# Design review: an antibody Fv against a Maritimibacter VOC family protein

Target, a VOC family protein from Maritimibacter sp.: MTTQPLVVWTELPVRDVASAAAFYDAVLGTKTTVDTSGPMPMANIGDMIDGVGCSLFEGTPGAATLAHFAVPALEAATERLTAAGGTVEGDAIEIPVGRFVYAADPDGNRIGLFEAKQAA

Starting Fv, heavy (HC) and light (LC) variable domains: VH: EVQLVESGGGLVQPGGSLRLSCAASGFTFSDSDMHWVRQAPGKGLEWVAYILTFSGKTDYADSVKGRFTISADTSKNTAYLQMNSLRAEDTAVYYCSRLFYFGYSPIVFAYWGQGTLVTVSS VL: DIQMTQSPSSLSASVGDRVTITCRASQAIINYLAWYQQKPGKAPKLLIYAADRLASGVPSRFSGSGSGTDFTLTISSLQPEDFATYYCQSYFSGYTFGQGTKVEIK

In silico complex, binder last:
């Protein structure tokens, strides 16, 4: 029997994705592919695509890691977030494994709220 | 590398129909978004429609609702725009485009085809 | 829907000039704004994302600034290849483009 992790994914802003990927590979003993096919480089540490992983993207060095929290019902969670002084940042985004929204807590930390797709 | 190639443009009379195709490669088409963006001669860019290939969800600009239908065939890695009841104001270059996801947010139209011209004229 | 208003609609400038283009959103969009460059007969090319981040391969003379409702694209020293039309685009809710700003070289 498995339980859903509270944090389901993370995003980490770095100055340079290739340098950061090399650093984390050295520290963690992983092998990371940097994707340069788009307008900016990005990578998932250790090429992890499932479980609780970490995406590297170009952002403000030293900014907080963005955690995506699992919620059973996205709209209800965003209503509670707003009532508690948080801010929802844009529309819900649909992806193959579910849907999520970016938000900010009252201190301005960016977070994600993720609702997993119901298993068929 | 991501490649998008539009086809199916041409000259059509008002009230006519045309189907545009967008052949895609270089990414997992079945887990993606596909958009159509058009540009009338000498005018700006206008978003037209999207489809999410993994769910079949679609949406349309108000200017084309009820007349245009976006679809996708994942076995052919191809998106389509079926355009019915065409009007002179639909004359434009039609681009297919795909978003680049920043983090997990779809953010920007980073991938564009070459465009295909649709002319609606008597 | 979010409305995006660019200013000016067109401008003429000399090589070496500093050029500033503005974009105003009808509601706050945080920093969910992109800038595109389009040359005649070509598809648009992404220049700036997240209001102030340069896309790969974009020259450093391009910069973006702003947040909320008011955004600016700046070309610090205009080059002959910068003759183009520039569009802002909101991706906060929907995908709304500004009407464009045509930059002509004197």
């Amino acid at each position: 029997m498995t339980t859903q992790p509270l944090v389901v994914w993370t995003e980490l802003p770095v100055r340079d994705v290739a340098s950061a990927a090399a650093f984390y590979d050295a520290v963690l003993g992983t092998k990371t592919t940097v994707d340069t096919s788009g307008p900016m480089p990005m990578a998932n540490i250790g090429d992890m695509i499932d479980g609780v992983g970490c995406s590297l993207f170009e952002g403000t060095p030293g900014a907080a890691t963005l955690a995506h929290f699992a919620v059973p019902a996205l709209e209800a969670a965003t209503e509670r977030l707003t009532a508690a002084g948080g801010t929802v940042e844009g529309d819900a985004i649909e992806i193959p494994v579910g849907r999520f929204v970016y938000a900010a807590d009252p201190d301005g930390n960016r977070i994600g709220l993720f609702e997993a797709k119901q298993a068929a | 590398e991501v490649q998008l190639v539009e086809s199916g443009g041409g000259l059509v009379q008002p009230g006519g129909s045309l189907r545009l195709s967008c052949a895609a490669s270089g990414f997992t088409f079945s887990d993606s978004d596909m958009h159509w963006v058009r540009q009338a001669p000498g005018k700006g860019l206008e978003w037209v429609a999207y489809i999410l290939t993994f769910s079949g969800k679609t949406d349309y600009a108000d200017s084309v609702k009820g007349r245009f239908t976006i679809s996708a065939d994942t076995s052919k890695n191809t998106a389509y725009l079926q355009m019915n009841s065409l009007r002179a104001e639909d004359t434009a270059v039609y681009y297919c485009s795909r978003l680049f996801y920043f983090g997990y947010s779809p953010i920007v139209f980073a991938y564009w085809g070459q465009g295909t011209l649709v002319t609606v004229s008597s | 829907d979010i409305q995006m208003t660019q200013s000016p609609s067109s401008l003429s400038a000399s090589v070496g000039d500093r050029v500033t283009i503005t974009c105003r959103a009808s509601q706050a969009i945080i920093n969910y704004l992109a800038w595109y460059q389009q040359k005649p007969g070509k598809a648009p090319k992404l220049l700036i994302y997240a209001a102030d981040r340069l896309a790969s391969g974009v020259p450093s003379r391009f910069s973006g600034s702003g947040s909320g409702t008011d955004f600016t694209l700046t070309i610090s020293s205009l080059q002959p290849e910068d003759f183009a039309t520039y569009y802002c685009q909101s991706y906060f809710s929907g995908y709304t483009f500004g009407q464009g700003t045509k930059v002509e070289i004197k």

The site spans target loops at Gly38–Met42 and Val88–Asp91, the Ile93–Pro96 stretch, and strand residues including Phe57 and Tyr102. Numbering is sequential along each chain, and residues without an HC or LC label are the target's.

All structures and binding effects here come from computation, not experiment. Each mutant is made from, and compared with, the best design so far, called the incumbent.

## 1. HC Ser105Gly

HC Ser105, in CDR-H3, rests against target Tyr102. The modelled interaction gets stronger, and this mutant becomes the incumbent.

Glycine only grazes Met40, but HC Tyr101 now reaches Ile93 and HC Phe102 reaches Met42, while some neighbouring contacts disappear. A more flexible backbone probably lets the loop resettle.

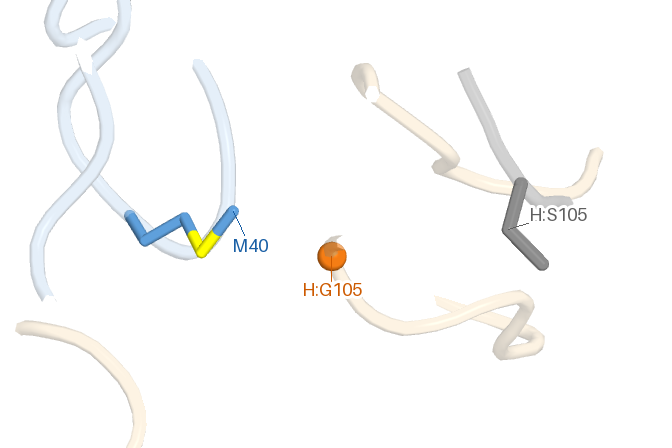
HC Ser105Gly near target Met40, with the old side chain gray, the new one orange and target residues blue. In every panel, a dashed line is a polar contact in that particular model; the text follows the consensus of the predictions, so the two can differ.

## 2. HC Phe102Tyr, HC Tyr104Leu and LC Tyr49Leu

HC Phe102 touches Met42 and Ser55. HC Tyr104 lies against Phe57, Leu66, target Tyr102 and Arg110, and framework LC Tyr49 meets Met40. The combination outperforms in silico, and all three replacements are carried forward.

HC Tyr102 contacts Met40 and Phe57 and hydrogen-bonds to the Glu58 backbone. HC Leu104 sits among Trp9, Glu11, His68 and target Phe100, while LC Leu49 keeps Met40. The new hydroxyl may anchor the loop, but no replacement can be credited individually.

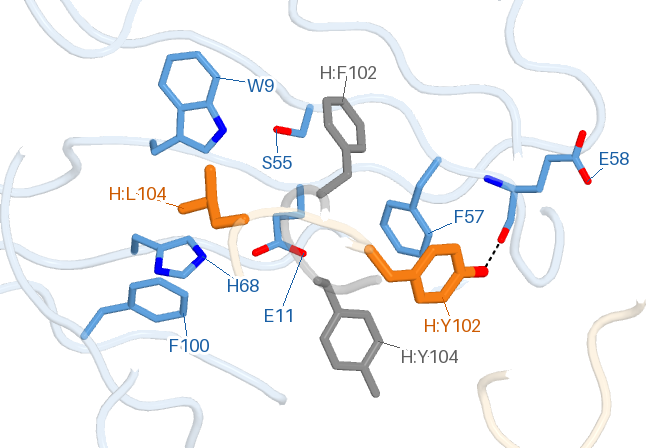
HC Tyr104Leu and HC Phe102Tyr with target Trp9, Glu11, Phe57, Glu58 and His68.

## 3. HC Phe54Trp

In CDR-H2, HC Phe54 lies along Glu94, Ile95 and Pro96. The replacement is predicted to be harmless but brings no gain, so the incumbent stays.

Tryptophan covers the same residues, suggesting that phenylalanine already supplies enough aromatic surface.

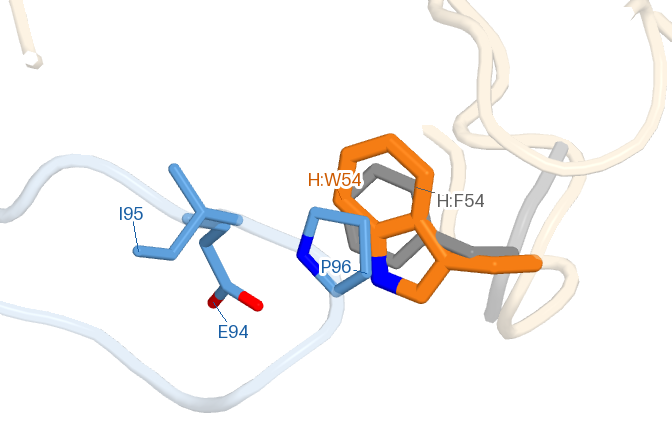
HC Phe54Trp beside target Glu94, Ile95 and Pro96.

## 4. HC Phe100Asp

HC Phe100, in CDR-H3, covers Gly38, Pro39, Met40 and Met42. This mutant comes out behind in the prediction and is dropped.

Aspartate retains only Pro39. A short, charged side chain is probably a poor partner for this nonpolar loop.

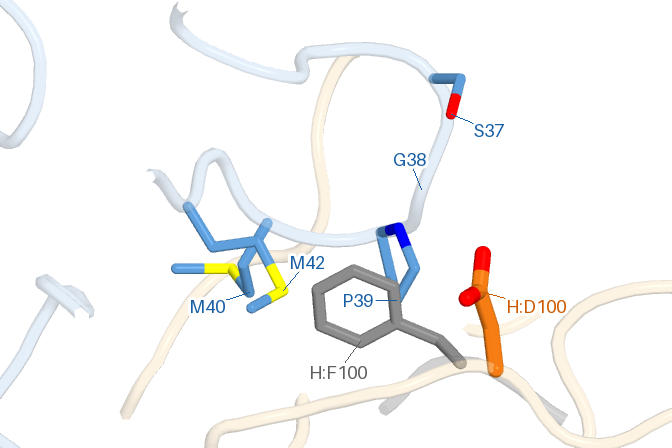
HC Phe100Asp at the target loop from Ser37 to Met42.

## 5. HC Gly105Asp, LC Leu54Trp and LC Gly94Ser

All three original residues make only glancing contact: HC Gly105 with Ile93 and target Phe100 and Tyr102, LC Leu54 with Met40, and LC Gly94 with Asp91. The modelled interaction gets weaker, and the set is discarded.

HC Asp105 engages target Tyr102, LC Trp54 stays marginal, and LC Ser94 has no lasting contact. The salt bridge from HC Lys57 to Glu94 and the hydrogen bond from LC Ser93 to Asp91 disappear. Losing glycine flexibility may contribute, though the effects cannot be separated.

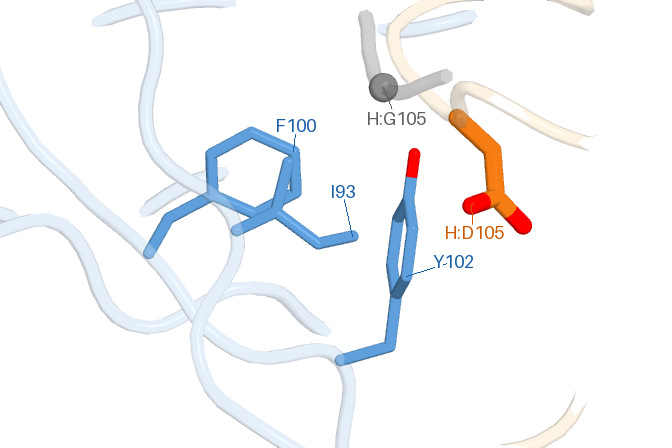
HC Gly105Asp near target Ile93, Phe100 and Tyr102.

## 6. HC Lys57Gln, LC Ile30Thr and LC Leu49Phe

HC Lys57 forms a salt bridge with Glu94, LC Ile30 leans on Glu89, and LC Leu49 touches Met40. Together the replacements are predicted to be harmful, and none is kept.

HC Gln57 still touches Glu94 but cannot pair with its charge. LC Thr30 loses Glu89, while LC Phe49 preserves the Met40 contact. Either loss on the acidic side could contribute.

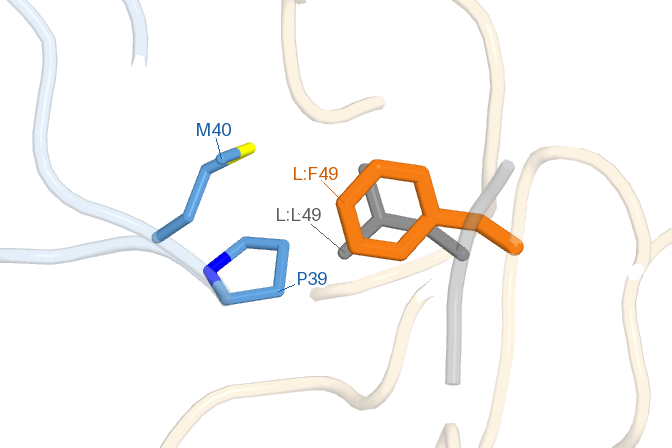
LC Leu49Phe beside target Pro39 and Met40.

## 7. HC Phe100Met

The ring of HC Phe100 spans Gly38, Pro39, Met40 and Met42. The methionine mutant underperforms in silico, so phenylalanine remains.

Methionine holds Pro39 and Met40 but misses Gly38 and Met42. Taken with the aspartate result, this suggests that the patch needs a broad side chain as well as a hydrophobic one.

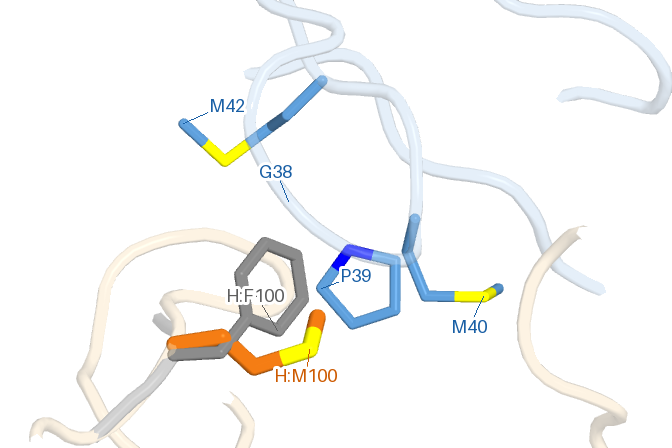
HC Phe100Met against target Gly38, Pro39, Met40 and Met42.

## 8. HC Tyr102Ser, LC Ser56Asn and LC Phe92Ile

HC Tyr102 contacts Met40 and Phe57 and bonds to the Glu58 backbone. LC Ser56 hydrogen-bonds to the Pro39 backbone, and LC Phe92 covers Glu89 and Gly90. This mutant falls far behind in the prediction and is set aside.

HC Ser102 only brushes the target. LC Asn56 and LC Ile92 keep their partners and add hydrogen bonds to Gly38 and Asp91, respectively. The missing tyrosine is therefore the likeliest cause, although it is not tested alone.

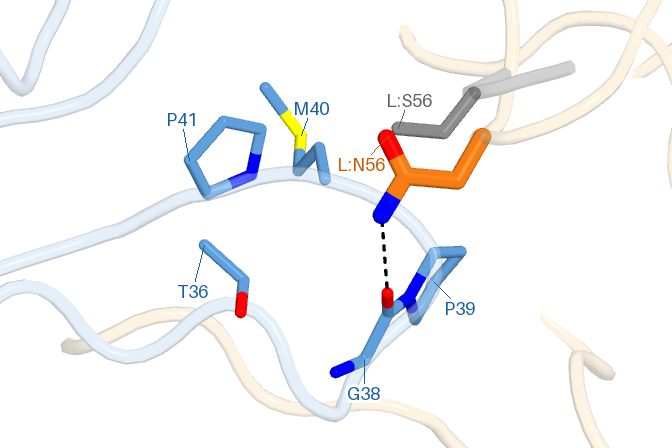
LC Ser56Asn by target Thr36 and Gly38 through Pro41.

## 9. LC Ser56Leu

In CDR-L2, both the backbone and hydroxyl of LC Ser56 bond to the Pro39 backbone. The modelled interaction is essentially unchanged, and the incumbent holds.

Leucine keeps the backbone bond and lies against Thr36, Pro39, Met40 and Pro41. That packing may offset the lost hydroxyl.

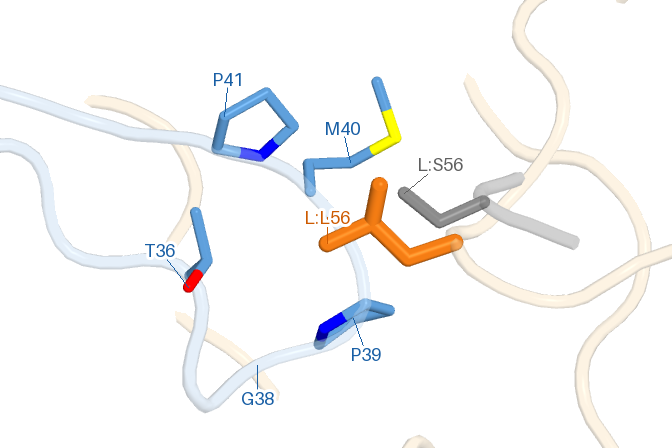
LC Ser56Leu among target Thr36, Pro39, Met40 and Pro41.

## 10. LC Arg53Tyr

LC Arg53, also in CDR-L2, touches Gly59 and hydrogen-bonds to Thr60. The mutant comes out level in the prediction and is not adopted.

Tyrosine instead contacts Met40 and bonds to Glu58, while HC Tyr102 loses its own Glu58 bond. Gains and losses appear to cancel.

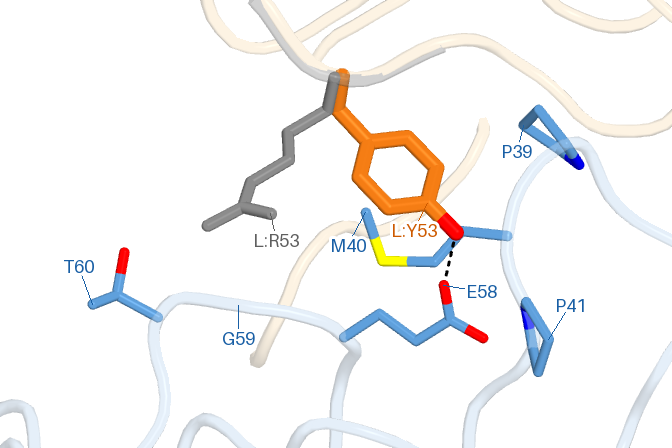
LC Arg53Tyr near target Met40, Glu58, Gly59 and Thr60.

## 11. HC Phe54Glu

HC Phe54 rests on the Glu94–Pro96 stretch. Glutamate here is predicted to be harmful, leaving the incumbent in place.

It gives up that packing for a salt bridge with Lys117. An exposed ion pair probably cannot repay the nonpolar contact that either aromatic ring provides.

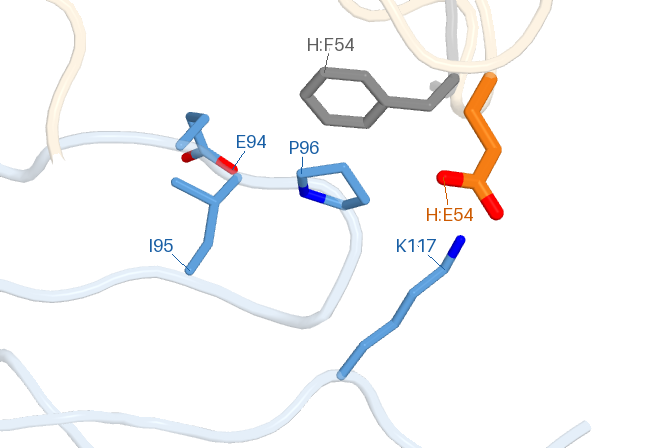
HC Phe54Glu with target Glu94, Ile95, Pro96 and Lys117.

## 12. HC Gly103Asp, HC Pro106Gly and LC Leu49Tyr

HC Gly103 skims Glu11, Met42 and target Tyr102. HC Pro106 touches Ile93, and LC Leu49 touches Met40. The combination underperforms badly in silico and is abandoned.

The model cannot place this mutant reliably, so contacts offer no explanation. Crowding or repulsion from an aspartate near Glu11 is one possibility.

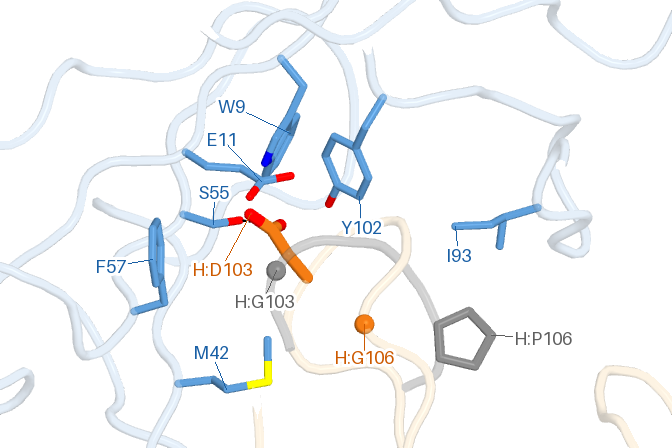
HC Gly103Asp and HC Pro106Gly with target Glu11, Met42, Ile93 and Tyr102.

## 13. LC Ser56Pro

LC Ser56 holds the Pro39 backbone through hydrogen bonds. The modelled interaction gets much weaker, so serine stays.

Proline touches Pro39 and Met40 but has no amide hydrogen to donate. Leucine keeps the backbone bond and is tolerated, which points to that bond, or proline's rigidity, as the cause.

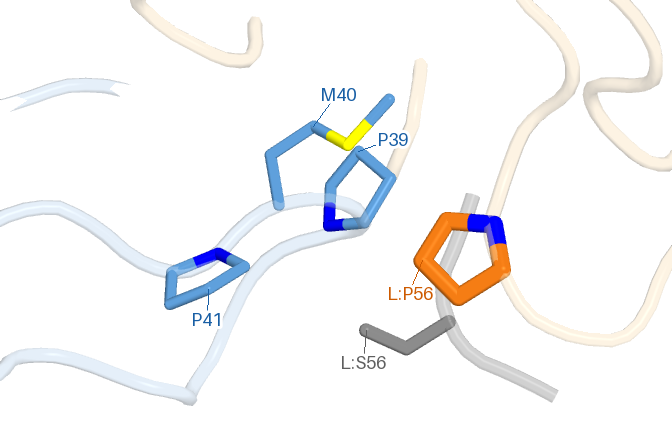
LC Ser56Pro against target Pro39, Met40 and Pro41.

## 14. LC Phe92Tyr

LC Phe92, in CDR-L3, lies over Glu89 and Gly90. The replacement is predicted to be helpful and joins the incumbent.

Tyrosine preserves that packing, hydrogen-bonds to the Val88 backbone and pairs its own backbone with that of Asp91. HC Tyr101 and HC Ile107 also take over Ile93 from HC Pro106. The hydroxyl plausibly helps by adding a polar contact without sacrificing the ring.

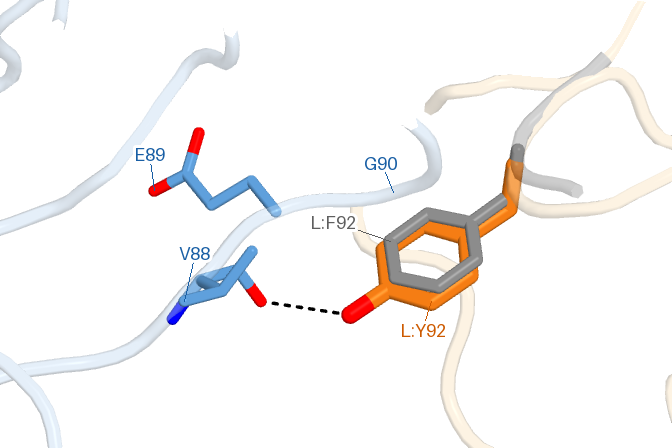
LC Phe92Tyr along target Val88, Glu89 and Gly90.

## 15. HC Leu104Val, HC Ile107Leu and HC Tyr111Phe

HC Leu104 now touches Leu66 and bonds to Glu11 through its backbone. HC Ile107 meets Ile93, and HC Tyr111 meets Gly38. The mutant comes out behind in the prediction and goes no further.

HC Leu107 and HC Phe111 keep their partners, but HC Val104 trades Leu66 for Glu11 and target Tyr102, and HC Tyr101 leaves Ile93. Valine may be too short, though the blame could be shared.

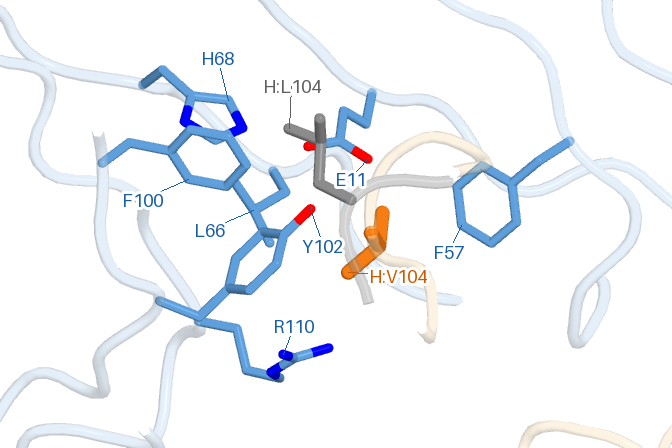
HC Leu104Val among target Glu11, Phe57, Leu66 and Tyr102.

## 16. HC Pro106Gly

In this incumbent, HC Pro106 has no persistent target contact. The glycine mutant outperforms in silico and takes over.

Glycine makes no lasting contact either, and LC Tyr32 stops packing against Glu89, so contacts do not explain the gain. CDR-H3 may simply relax. The result shifts suspicion in mutant 12 toward the other replacements, although the background differs.

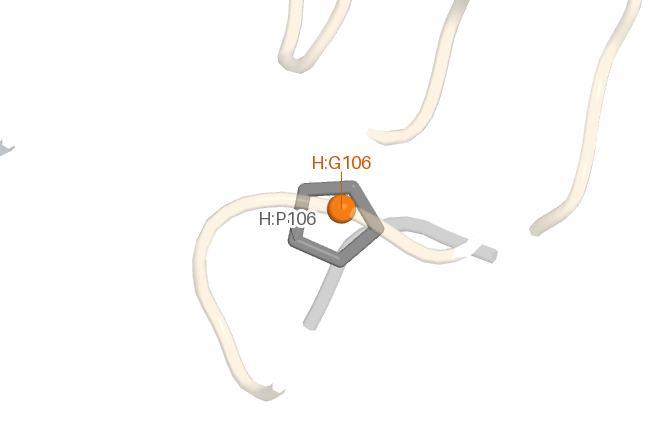
HC Pro106Gly, with no target residue close enough to draw.

## The final design

Mutant 16 is the best overall, far ahead of the start in the prediction and with a confidently modelled interface. It carries HC Phe102Tyr, Tyr104Leu, Ser105Gly and Pro106Gly, plus LC Tyr49Leu and Phe92Tyr.

Final sequence: VH: EVQLVESGGGLVQPGGSLRLSCAASGFTFSDSDMHWVRQAPGKGLEWVAYILTFSGKTDYADSVKGRFTISADTSKNTAYLQMNSLRAEDTAVYYCSRLFYYGLGGIVFAYWGQGTLVTVSS VL: DIQMTQSPSSLSASVGDRVTITCRASQAIINYLAWYQQKPGKAPKLLILAADRLASGVPSRFSGSGSGTDFTLTISSLQPEDFATYYCQSYYSGYTFGQGTKVEIK

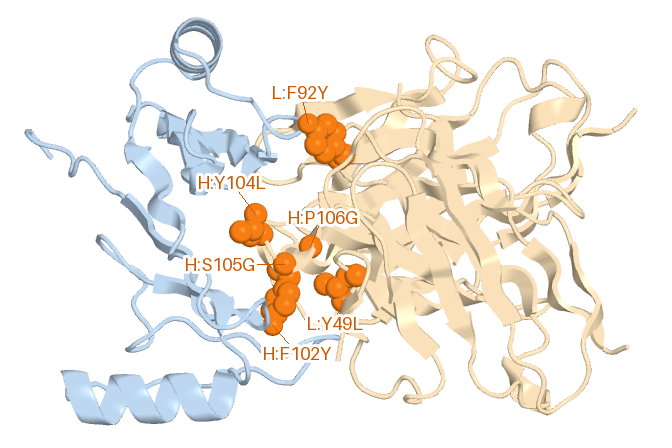
The final complex, with the target pale blue, the binder pale orange and side chains that differ from the start as orange spheres.

## What this target wants

The predictions favor aromatic rings on the target's nonpolar patches: HC Phe100 over Pro39, Met40 and Met42, and phenylalanine or tryptophan at HC 54 along Glu94–Pro96. They favor tyrosine at LC 92, over Glu89 and Gly90, although its Val88 bond is absent from the final model. Glycines at HC 105 and 106 each help in silico, probably by freeing CDR-H3.

Support for HC Tyr102 between Met40 and Phe57, HC Leu104 against Phe57 and Leu66, and HC Lys57 opposite Glu94 comes only from combined replacements. LC 53 accepts arginine or tyrosine, and LC 56 accepts serine or leucine, both able to bond to Pro39 through the backbone.

The predictions argue against proline at LC 56, acidic residues at HC 54 or 100, and even methionine at HC 100. More tentatively, they disfavor small side chains at HC 102 and aspartate at HC 103 or 105.